Researcher: A histidine stands out among the greasy side chains lining a pocket of our target, a bacterial carboxymuconolactone decarboxylase-like domain-containing protein.

The target's sequence is MKAFKIYNSDNAKYPANNLLADIDNNLGFVPNVFAVIAESAPALKSFIELNEQFAESAFNPTSREIIQIVVSAENQCNYCVAGHTAFAEMQNVSPEIINALRSNQPIADTKLEALNQFTRLLVRNKGMVSDNEVQKFLDVGYTPAHVIEVILGICVKTFSNFANNVIGIPLDDEFAEYAWGSWNRA

The starting minibinder is LEGMTYFDLARYLQRRLNAIEDRRARNAADGDDDDGGDSDEDKVEIAILRVLIPALLKRQSKYMF

Modelled complex:
């Protein structure tokens, strides 16, 4: 945190101040990830727009949160795992799925587990996957649009994951009950 | 009260809906038929929650970082 500030709508420079005000108006607080990214108005605007577009994907809420939690866990972003645990709960994602993702266990539903594994594979291999691995994902019922949207979700989460890992973003009190350490620590 | 953000409210209402549905599922599994008055009030509350929760979530969807 030494070189980085947590902005609010009063002290961020235009137009980032207005973007933070919009977040506050819609949530009732400003999550620290947005408050820190507000150092760059273009970065903050782009990040909000990426989140908006991913929310409009063909995936349902359960699938979107699987992608976002598993990317964040792969990138070891404690902040984003906590935040997306809260968002998954709010969207009525099954506690069994949430717990499986947070504890690095398989998801019981085979189609959702295929999404989990494909997303992990893409992150671990930096997108270098075989035609057979892509075809396997398609064969369980996903579409080429879903492949592109998994990539979109990876990019959205990598943005916030890298911001946290570089800066050390303080976990908001609103997310404290969802705190997460890593898969490598019990 | 005054400290409840839209974020807090969405979480509270989803938990409330889940609690109502869990209680109703337990009562149905136990074979209880005492759900007339409770069932009517539950039906109204579930209907209201199923409108409010999506509206609150839509408000927040692009900020689910």
């Amino acid at each position: 945190m030494k070189a980085f500030k947590i902005y609010n709508s009063d002290n961020a420079k235009y137009p980032a101040n207005n973007l933070l005000a919009d977040i506050d108006n819609n949530l009732g607080f400003v999550p620290n990830v947005f408050a820190v990214i507000a150092e760059s108005a273009p970065a903050l605007k782009s990040f909000i727009e990426l989140n908006e577009q991913f929310a409009e994907s063909a995936f349902n809420p359960t699938s979107r949160e699987i992608i976002q939690i598993v990317v964040s866990a792969e990138n070891q972003c404690n902040y984003c795992v906590a935040g997306h645990t809260a968002f998954a709960e709010m969207q009525n994602v099954s506690p069994e799925i949430i717990n499986a993702l947070r504890s690095n266990q398989p998801i019981a539903d085979t189609k959702l587990e295929a999404l989990n594994q494909f997303t992990r594979l893409l992150v671990r291999n930096k997108g270098m996957v075989s035609d057979n691995e892509v075809q396997k994902f398609l064969d369980v019922g996903y579409t080429p649009a879903h492949v592109i949207e998994v990539i979109l979700g990876i990019c959205v989460k990598t943005f916030s994951n890298f911001a946290n890992n570089v800066i050390g973003i303080p976990l908001d009190d609103e997310f404290a009950e969802y705190a997460w350490g890593s898969w490598n620590r019990a | 009260l005054e400290g409840m953000t839209y974020f807090d409210l969405a979480r509270y209402l989803q938990r409330r809906l889940n609690a109502i549905e869990d209680r109703r599922a337990r009562n149905a599994a136990d074979g209880d038929d005492d759900d007339g008055g409770d069932s009517d009030e539950d039906k109204v509350e579930i209907a209201i929650l199923r409108v409010l929760i999506p509206a609150l979530l839509k408000r927040q969807s692009k900020y689910m970082f």

How do they meet?

Modeller: The structures and binding effects here are inferred by computation, not observed. The binder's last residue, Phe65, enters that pocket, its backbone hydrogen-bonding to the histidine, target His84. Tyr63 in the same tail and Phe7 in the binder's first helix cover nearby hydrophobic surface.

Researcher: Each step edits the best design so far. What about leucine in place of Lys62, in the tail?

Modeller: Predicted affinity falls. Lysine lies against target Ile48 and Glu52, whereas leucine reaches only Glu52. The binder's Arg59 and Phe65 also lose hydrogen bonds, so the cost may extend beyond the edited position.

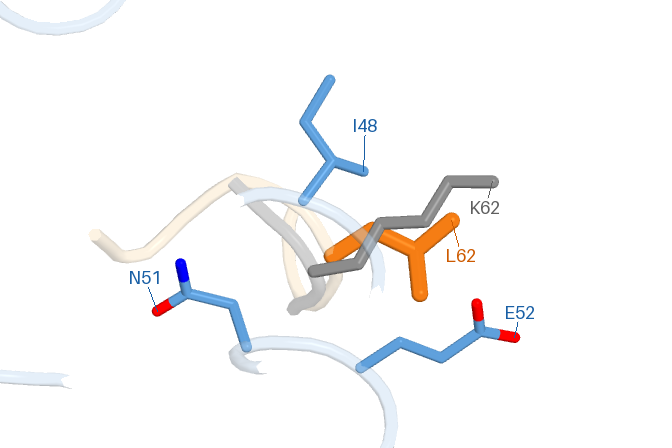
Leucine in place of Lys62 near target Ile48 and Glu52, with old side chains gray, new ones orange and target residues blue. The close-ups each come from a single predicted structure, whose polar contacts are dashed; some don't hold up in repeat predictions, and the text doesn't count them.

Researcher: And proline in place of Tyr6, where the first helix begins?

Modeller: The modelled interface improves, and this edit is carried forward. Proline still touches target Asn26 and Leu27 but loses tyrosine's backbone hydrogen bond to Leu27. The contacts don't explain the gain; perhaps the rigid ring steadies the start of the helix.

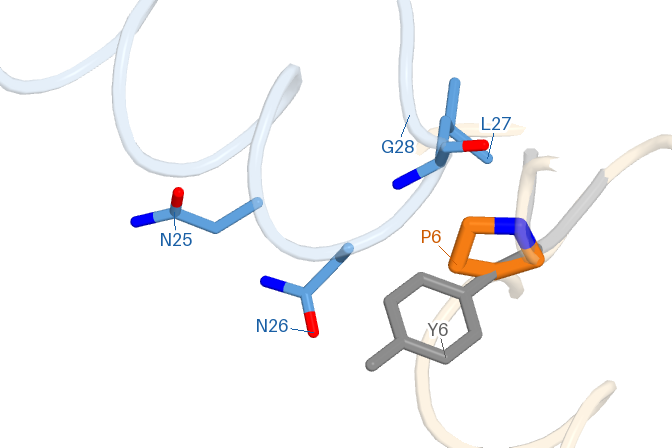
Proline in place of Tyr6 near target Asn26 and Leu27.

Researcher: Leucine in place of Thr5, valine in place of both Gln14 and Lys62, and tyrosine in place of Met64?

Modeller: That design is predicted to bind far worse. Leu5 keeps target Gly28, but Val14 loses Asn92. Position 62 shifts from target Ile48 and Glu52 to Gln91, while 64 leaves Phe87 and Gln91 for Ile48. This suggests a rearranged tail, though no edit can be blamed alone.

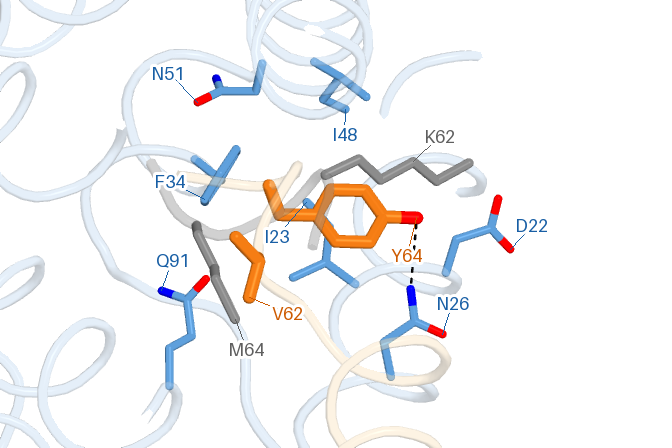
Tyrosine in place of Met64 and valine in place of Lys62, with target Ile48 and Gln91.

Researcher: Isoleucine in place of Arg15, methionine in place of Ile53, aspartate in place of Lys62 and histidine in place of Tyr63?

Modeller: Predicted affinity falls sharply. Arg15's salt bridges to target Glu89 and Glu177 vanish, and Asp62 brings negative charge beside target Glu52. His63 hydrogen-bonds to Asn26 but loses Ile48, while position 53 stays peripheral. Poorer charge matching plausibly contributes.

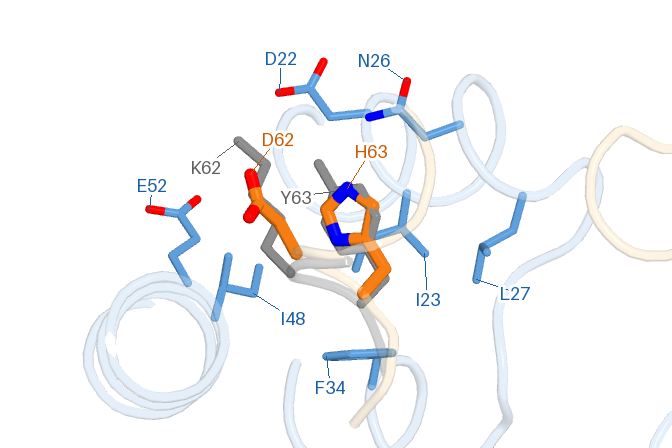
Histidine in place of Tyr63 and aspartate in place of Lys62, with target Asn26 and Glu52.

Researcher: Tryptophan in place of Thr5, tyrosine in place of both Phe7 and Lys62, and histidine in place of Arg11?

Modeller: By the model, this is far less likely to bind. No reliable placement emerges, so the new contacts are unknown. Phe7 normally nestles among target Phe29, Phe87 and Phe175, where an added hydroxyl might fit badly, but that is conjecture.

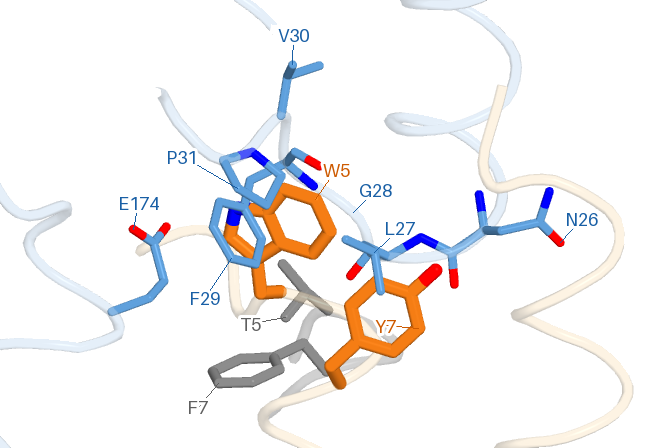
Tyrosine in place of Phe7 and tryptophan in place of Thr5, overlaid on the earlier pose near target Gly28 and Phe29.

Researcher: Methionine in place of Arg11, valine in place of Ile53, and tyrosine in place of both Leu57 and Met64?

Modeller: The predicted effect is negative. Met11 retains contact with target Met90 and Tyr178 but lacks arginine's salt bridge to Glu177. In the binder's second helix, Val53 makes no lasting contact and Tyr57 trades target Met90 for a hydrogen bond to Gln91. Tyr64 picks up Met90, but the combination loses out.

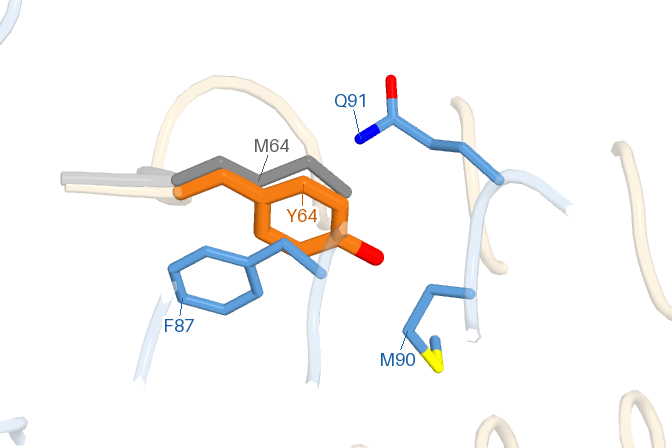
Tyrosine in place of Met64 near target Phe87, Met90 and Gln91.

Researcher: Glutamine in place of Arg59, proline in place of Ser61, arginine in place of Tyr63 and isoleucine in place of Phe65?

Modeller: The model makes binding much less likely and finds no trustworthy arrangement. Both aromatic rings of the tail are gone, along with the arginine that hydrogen-bonds to target Asn25 and Asn26. Proline may also distort the second helix's end.

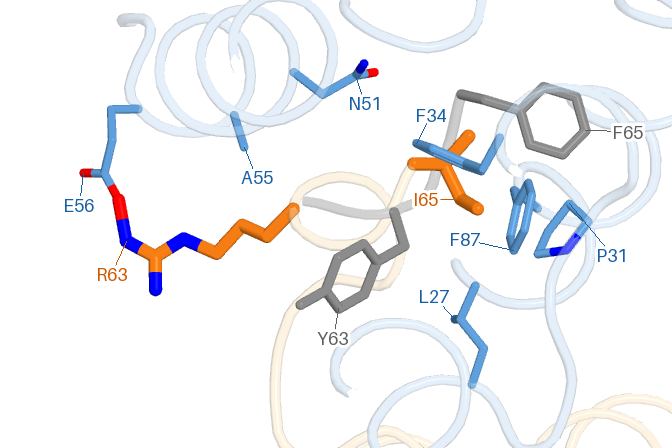
Isoleucine in place of Phe65 and arginine in place of Tyr63, with target Leu27, Phe34 and Phe87.

Researcher: Just arginine in place of Thr5, before the first helix?

Modeller: Predicted affinity is essentially unchanged, so threonine stays. Arginine keeps target Gly28 and adds a salt bridge to Glu174. Water may compete well for such charges at an interface's edge.

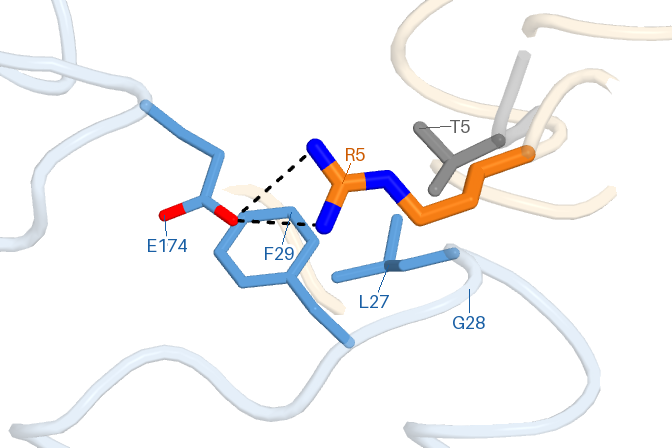
Arginine in place of Thr5 near target Gly28 and Glu174.

Researcher: Arginine in place of Met64?

Modeller: The predicted effect is neutral, and methionine stays. Arginine's long stem, like methionine, rests against target Phe87 and Gln91. Its backbone gains a hydrogen bond to Lys157, while the binder's Phe65 loses its bond to His84, perhaps an even trade.

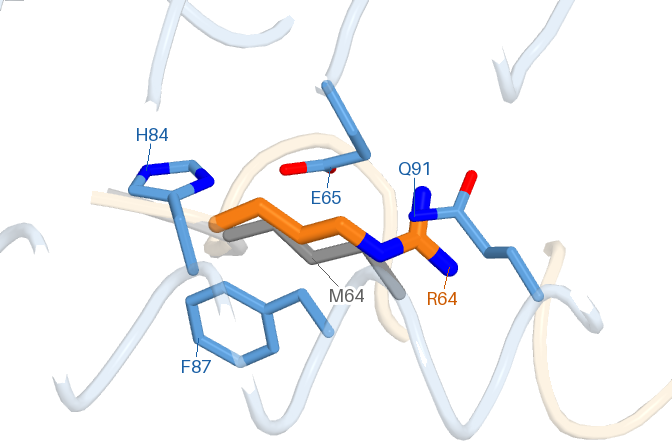
Arginine in place of Met64 near target Phe87 and Gln91.

Researcher: Alanine in place of Ser61, ending the second helix?

Modeller: The modelled interface holds level, so serine remains. Either side chain only grazes target Ala55, suggesting the hydroxyl contributes little.

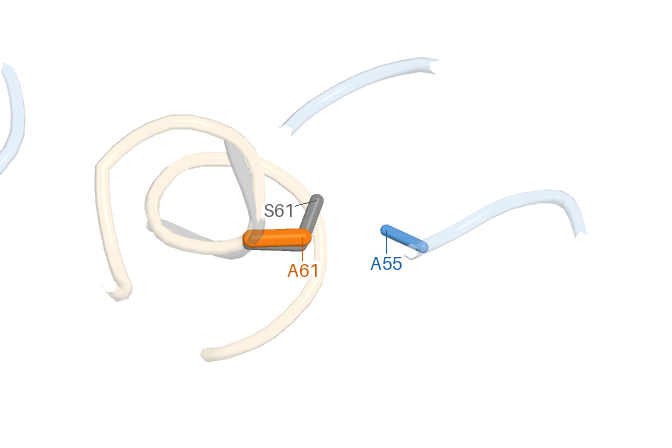
Alanine in place of Ser61 near target Ala55.

Researcher: Methionine in place of Phe7, glutamate in place of Ala10, lysine in place of Arg15 and histidine in place of Phe65?

Modeller: Binding becomes far less likely by the model, which cannot place the binder with confidence. Both phenylalanines normally occupy hydrophobic sites, and position 10 sits near target Met90. Added polarity could be costly there, but the edits can't be separated.

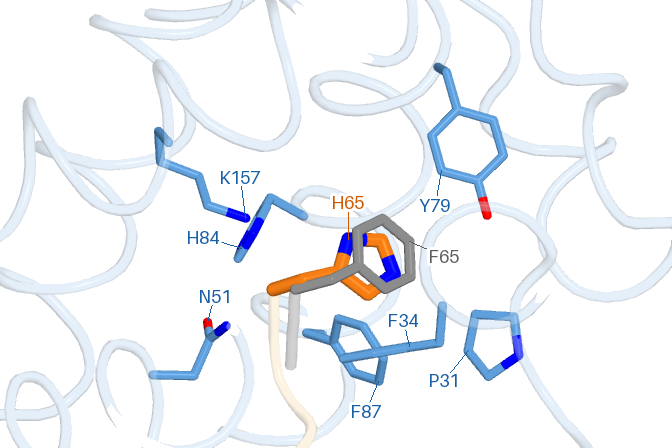
Histidine in place of Phe65 near target Phe34, His84 and Phe87.

Researcher: Valine in place of Tyr63, alone?

Modeller: It is predicted to bind worse. Valine keeps target Ile23, Leu27 and Phe34 but loses Asn26 and Ile48. A new salt bridge from binder Lys62 to target Asp22 doesn't compensate, so the ring's breadth seems useful.

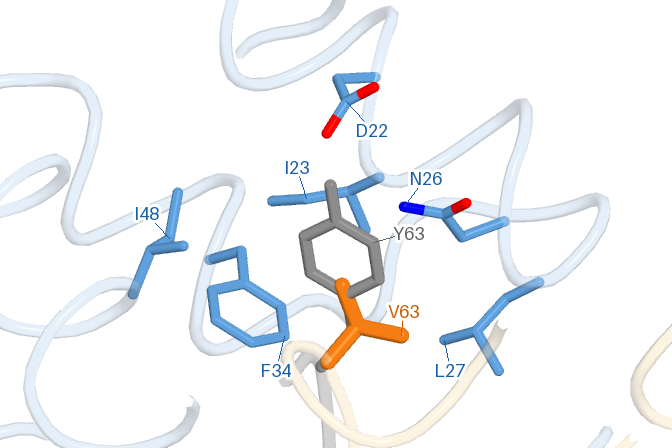
Valine in place of Tyr63 near target Ile23, Asn26 and Ile48.

Researcher: Alanine in place of Pro6, glutamate in place of both Arg15 and Arg59, and isoleucine in place of Phe65?

Modeller: The modelled interface deteriorates badly. Ala6 loses target Asn26, and Ile65 stays in the pocket without reaching Phe47 or Cys80. Glu59 drops arginine's hydrogen bonds, and Glu15 loses its hold on target Glu89 and Glu177, which would probably repel it.

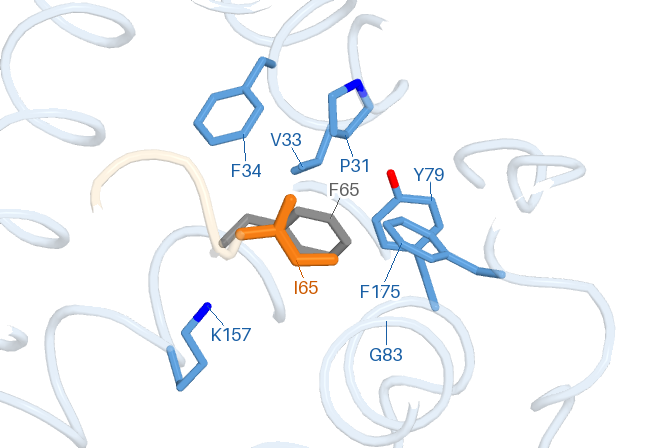
Isoleucine in place of Phe65 near target Pro31, Phe34 and Tyr79.

Researcher: Only isoleucine in place of Phe7?

Modeller: The predicted effect is strongly negative. The backbone hydrogen bond to target Leu27 survives, as do contacts with Phe29, Met90 and Phe175, but Ala86, Phe87 and Glu174 are lost. A shorter, branched side chain apparently cannot fill this site as the flat ring does.

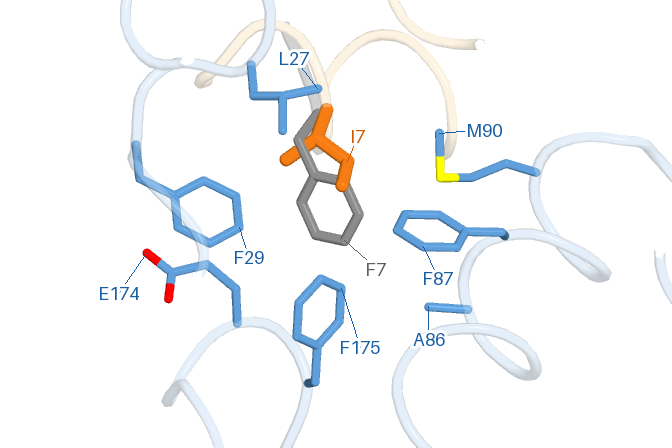
Isoleucine in place of Phe7 near target Phe29, Ala86 and Phe87.

Researcher: Methionine in place of Arg11, arginine in place of Gln14, alanine in place of Lys62 and leucine in place of Phe65?

Modeller: Predicted affinity rises, and all these edits are carried forward. Met11 gives up target Glu177 and Tyr178 to lie across Ala86, Glu89 and Met90. Arg14 adds a hydrogen bond to Met90's backbone, and Ala62 touches only Glu52. Leu65 reaches less of the pocket but keeps Pro31, Phe34, Phe87 and Phe175. A closer fit around Met90 may help, though the credit belongs to the set.

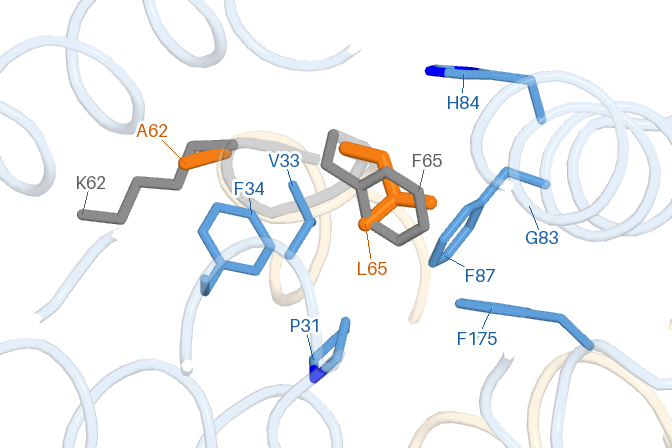
Leucine in place of Phe65 and alanine in place of Lys62, with target Phe34, His84 and Phe87.

Researcher: Phenylalanine in place of Leu57?

Modeller: The modelled interface deteriorates. Both side chains meet target Met90 and Gln91, but binder Met64 loses Gln91 and Leu65 loses His84. With other contacts gained, the cause is unclear; the ring may nudge the tail.

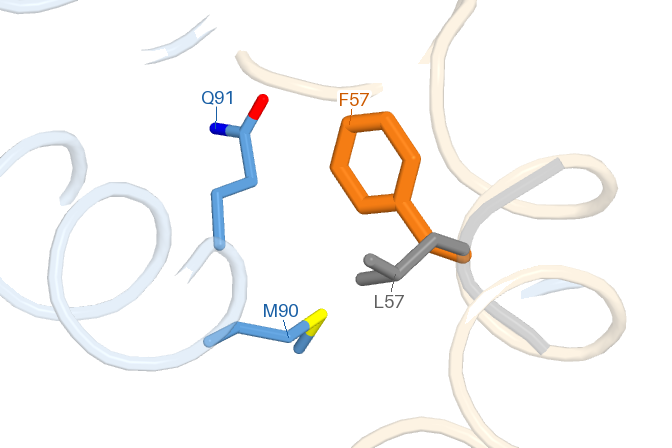
Phenylalanine in place of Leu57 near target Met90 and Gln91.

Researcher: Glutamine in place of Arg14, lysine in place of Ala62, arginine in place of Met64 and phenylalanine in place of Leu65?

Modeller: This is predicted to bind worse. Lys62 regains target Ile48 and Phe65 fills more of the pocket, but positions 14 and 64 lose hydrogen bonds to Met90's backbone and His84, respectively. Met11 is still present, suggesting it doesn't explain the earlier gain alone.

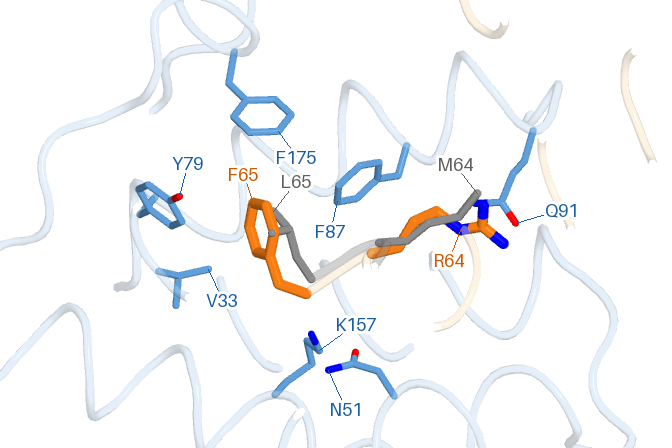
Phenylalanine in place of Leu65 and arginine in place of Met64, with target Tyr79, Phe87 and Gln91.

Researcher: Which design comes out best overall?

Modeller: The one with Pro6, Met11, Arg14, Ala62 and Leu65. It is predicted to bind better than the start, with a confidently modelled interface.

Its sequence is LEGMTPFDLAMYLRRRLNAIEDRRARNAADGDDDDGGDSDEDKVEIAILRVLIPALLKRQSAYML

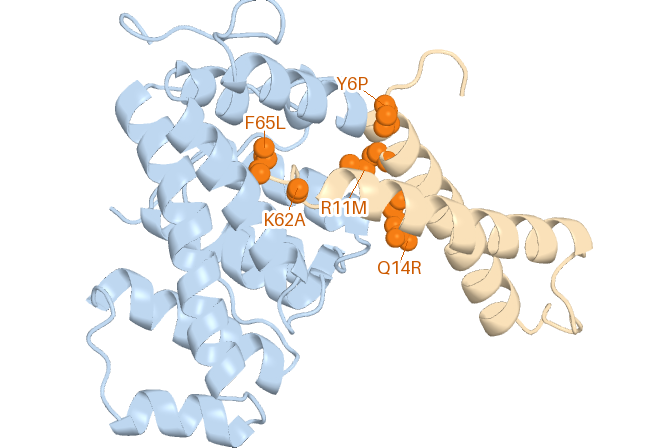
The final complex, with the target pale blue, the binder pale orange and side chains that differ from the start as orange spheres.

Researcher: What does this target want from a binder?

Modeller: The predictions favor phenylalanine at binder position 7, tyrosine at 63 and proline at 6. Position 65 suits a hydrophobic side chain in the His84 pocket, with leucine favored in combination with Met11, Arg14 and Ala62. Arg15 facing the target's glutamates and Arg59 beside its asparagines look worth keeping, though neither is edited alone. Positions 5, 61 and 64 tolerate some change.

The predictions disfavor smaller branched side chains at 7 or 63, an aromatic ring at 57, leucine at 62 and, more tentatively, negative charge beside the target's acidic residues.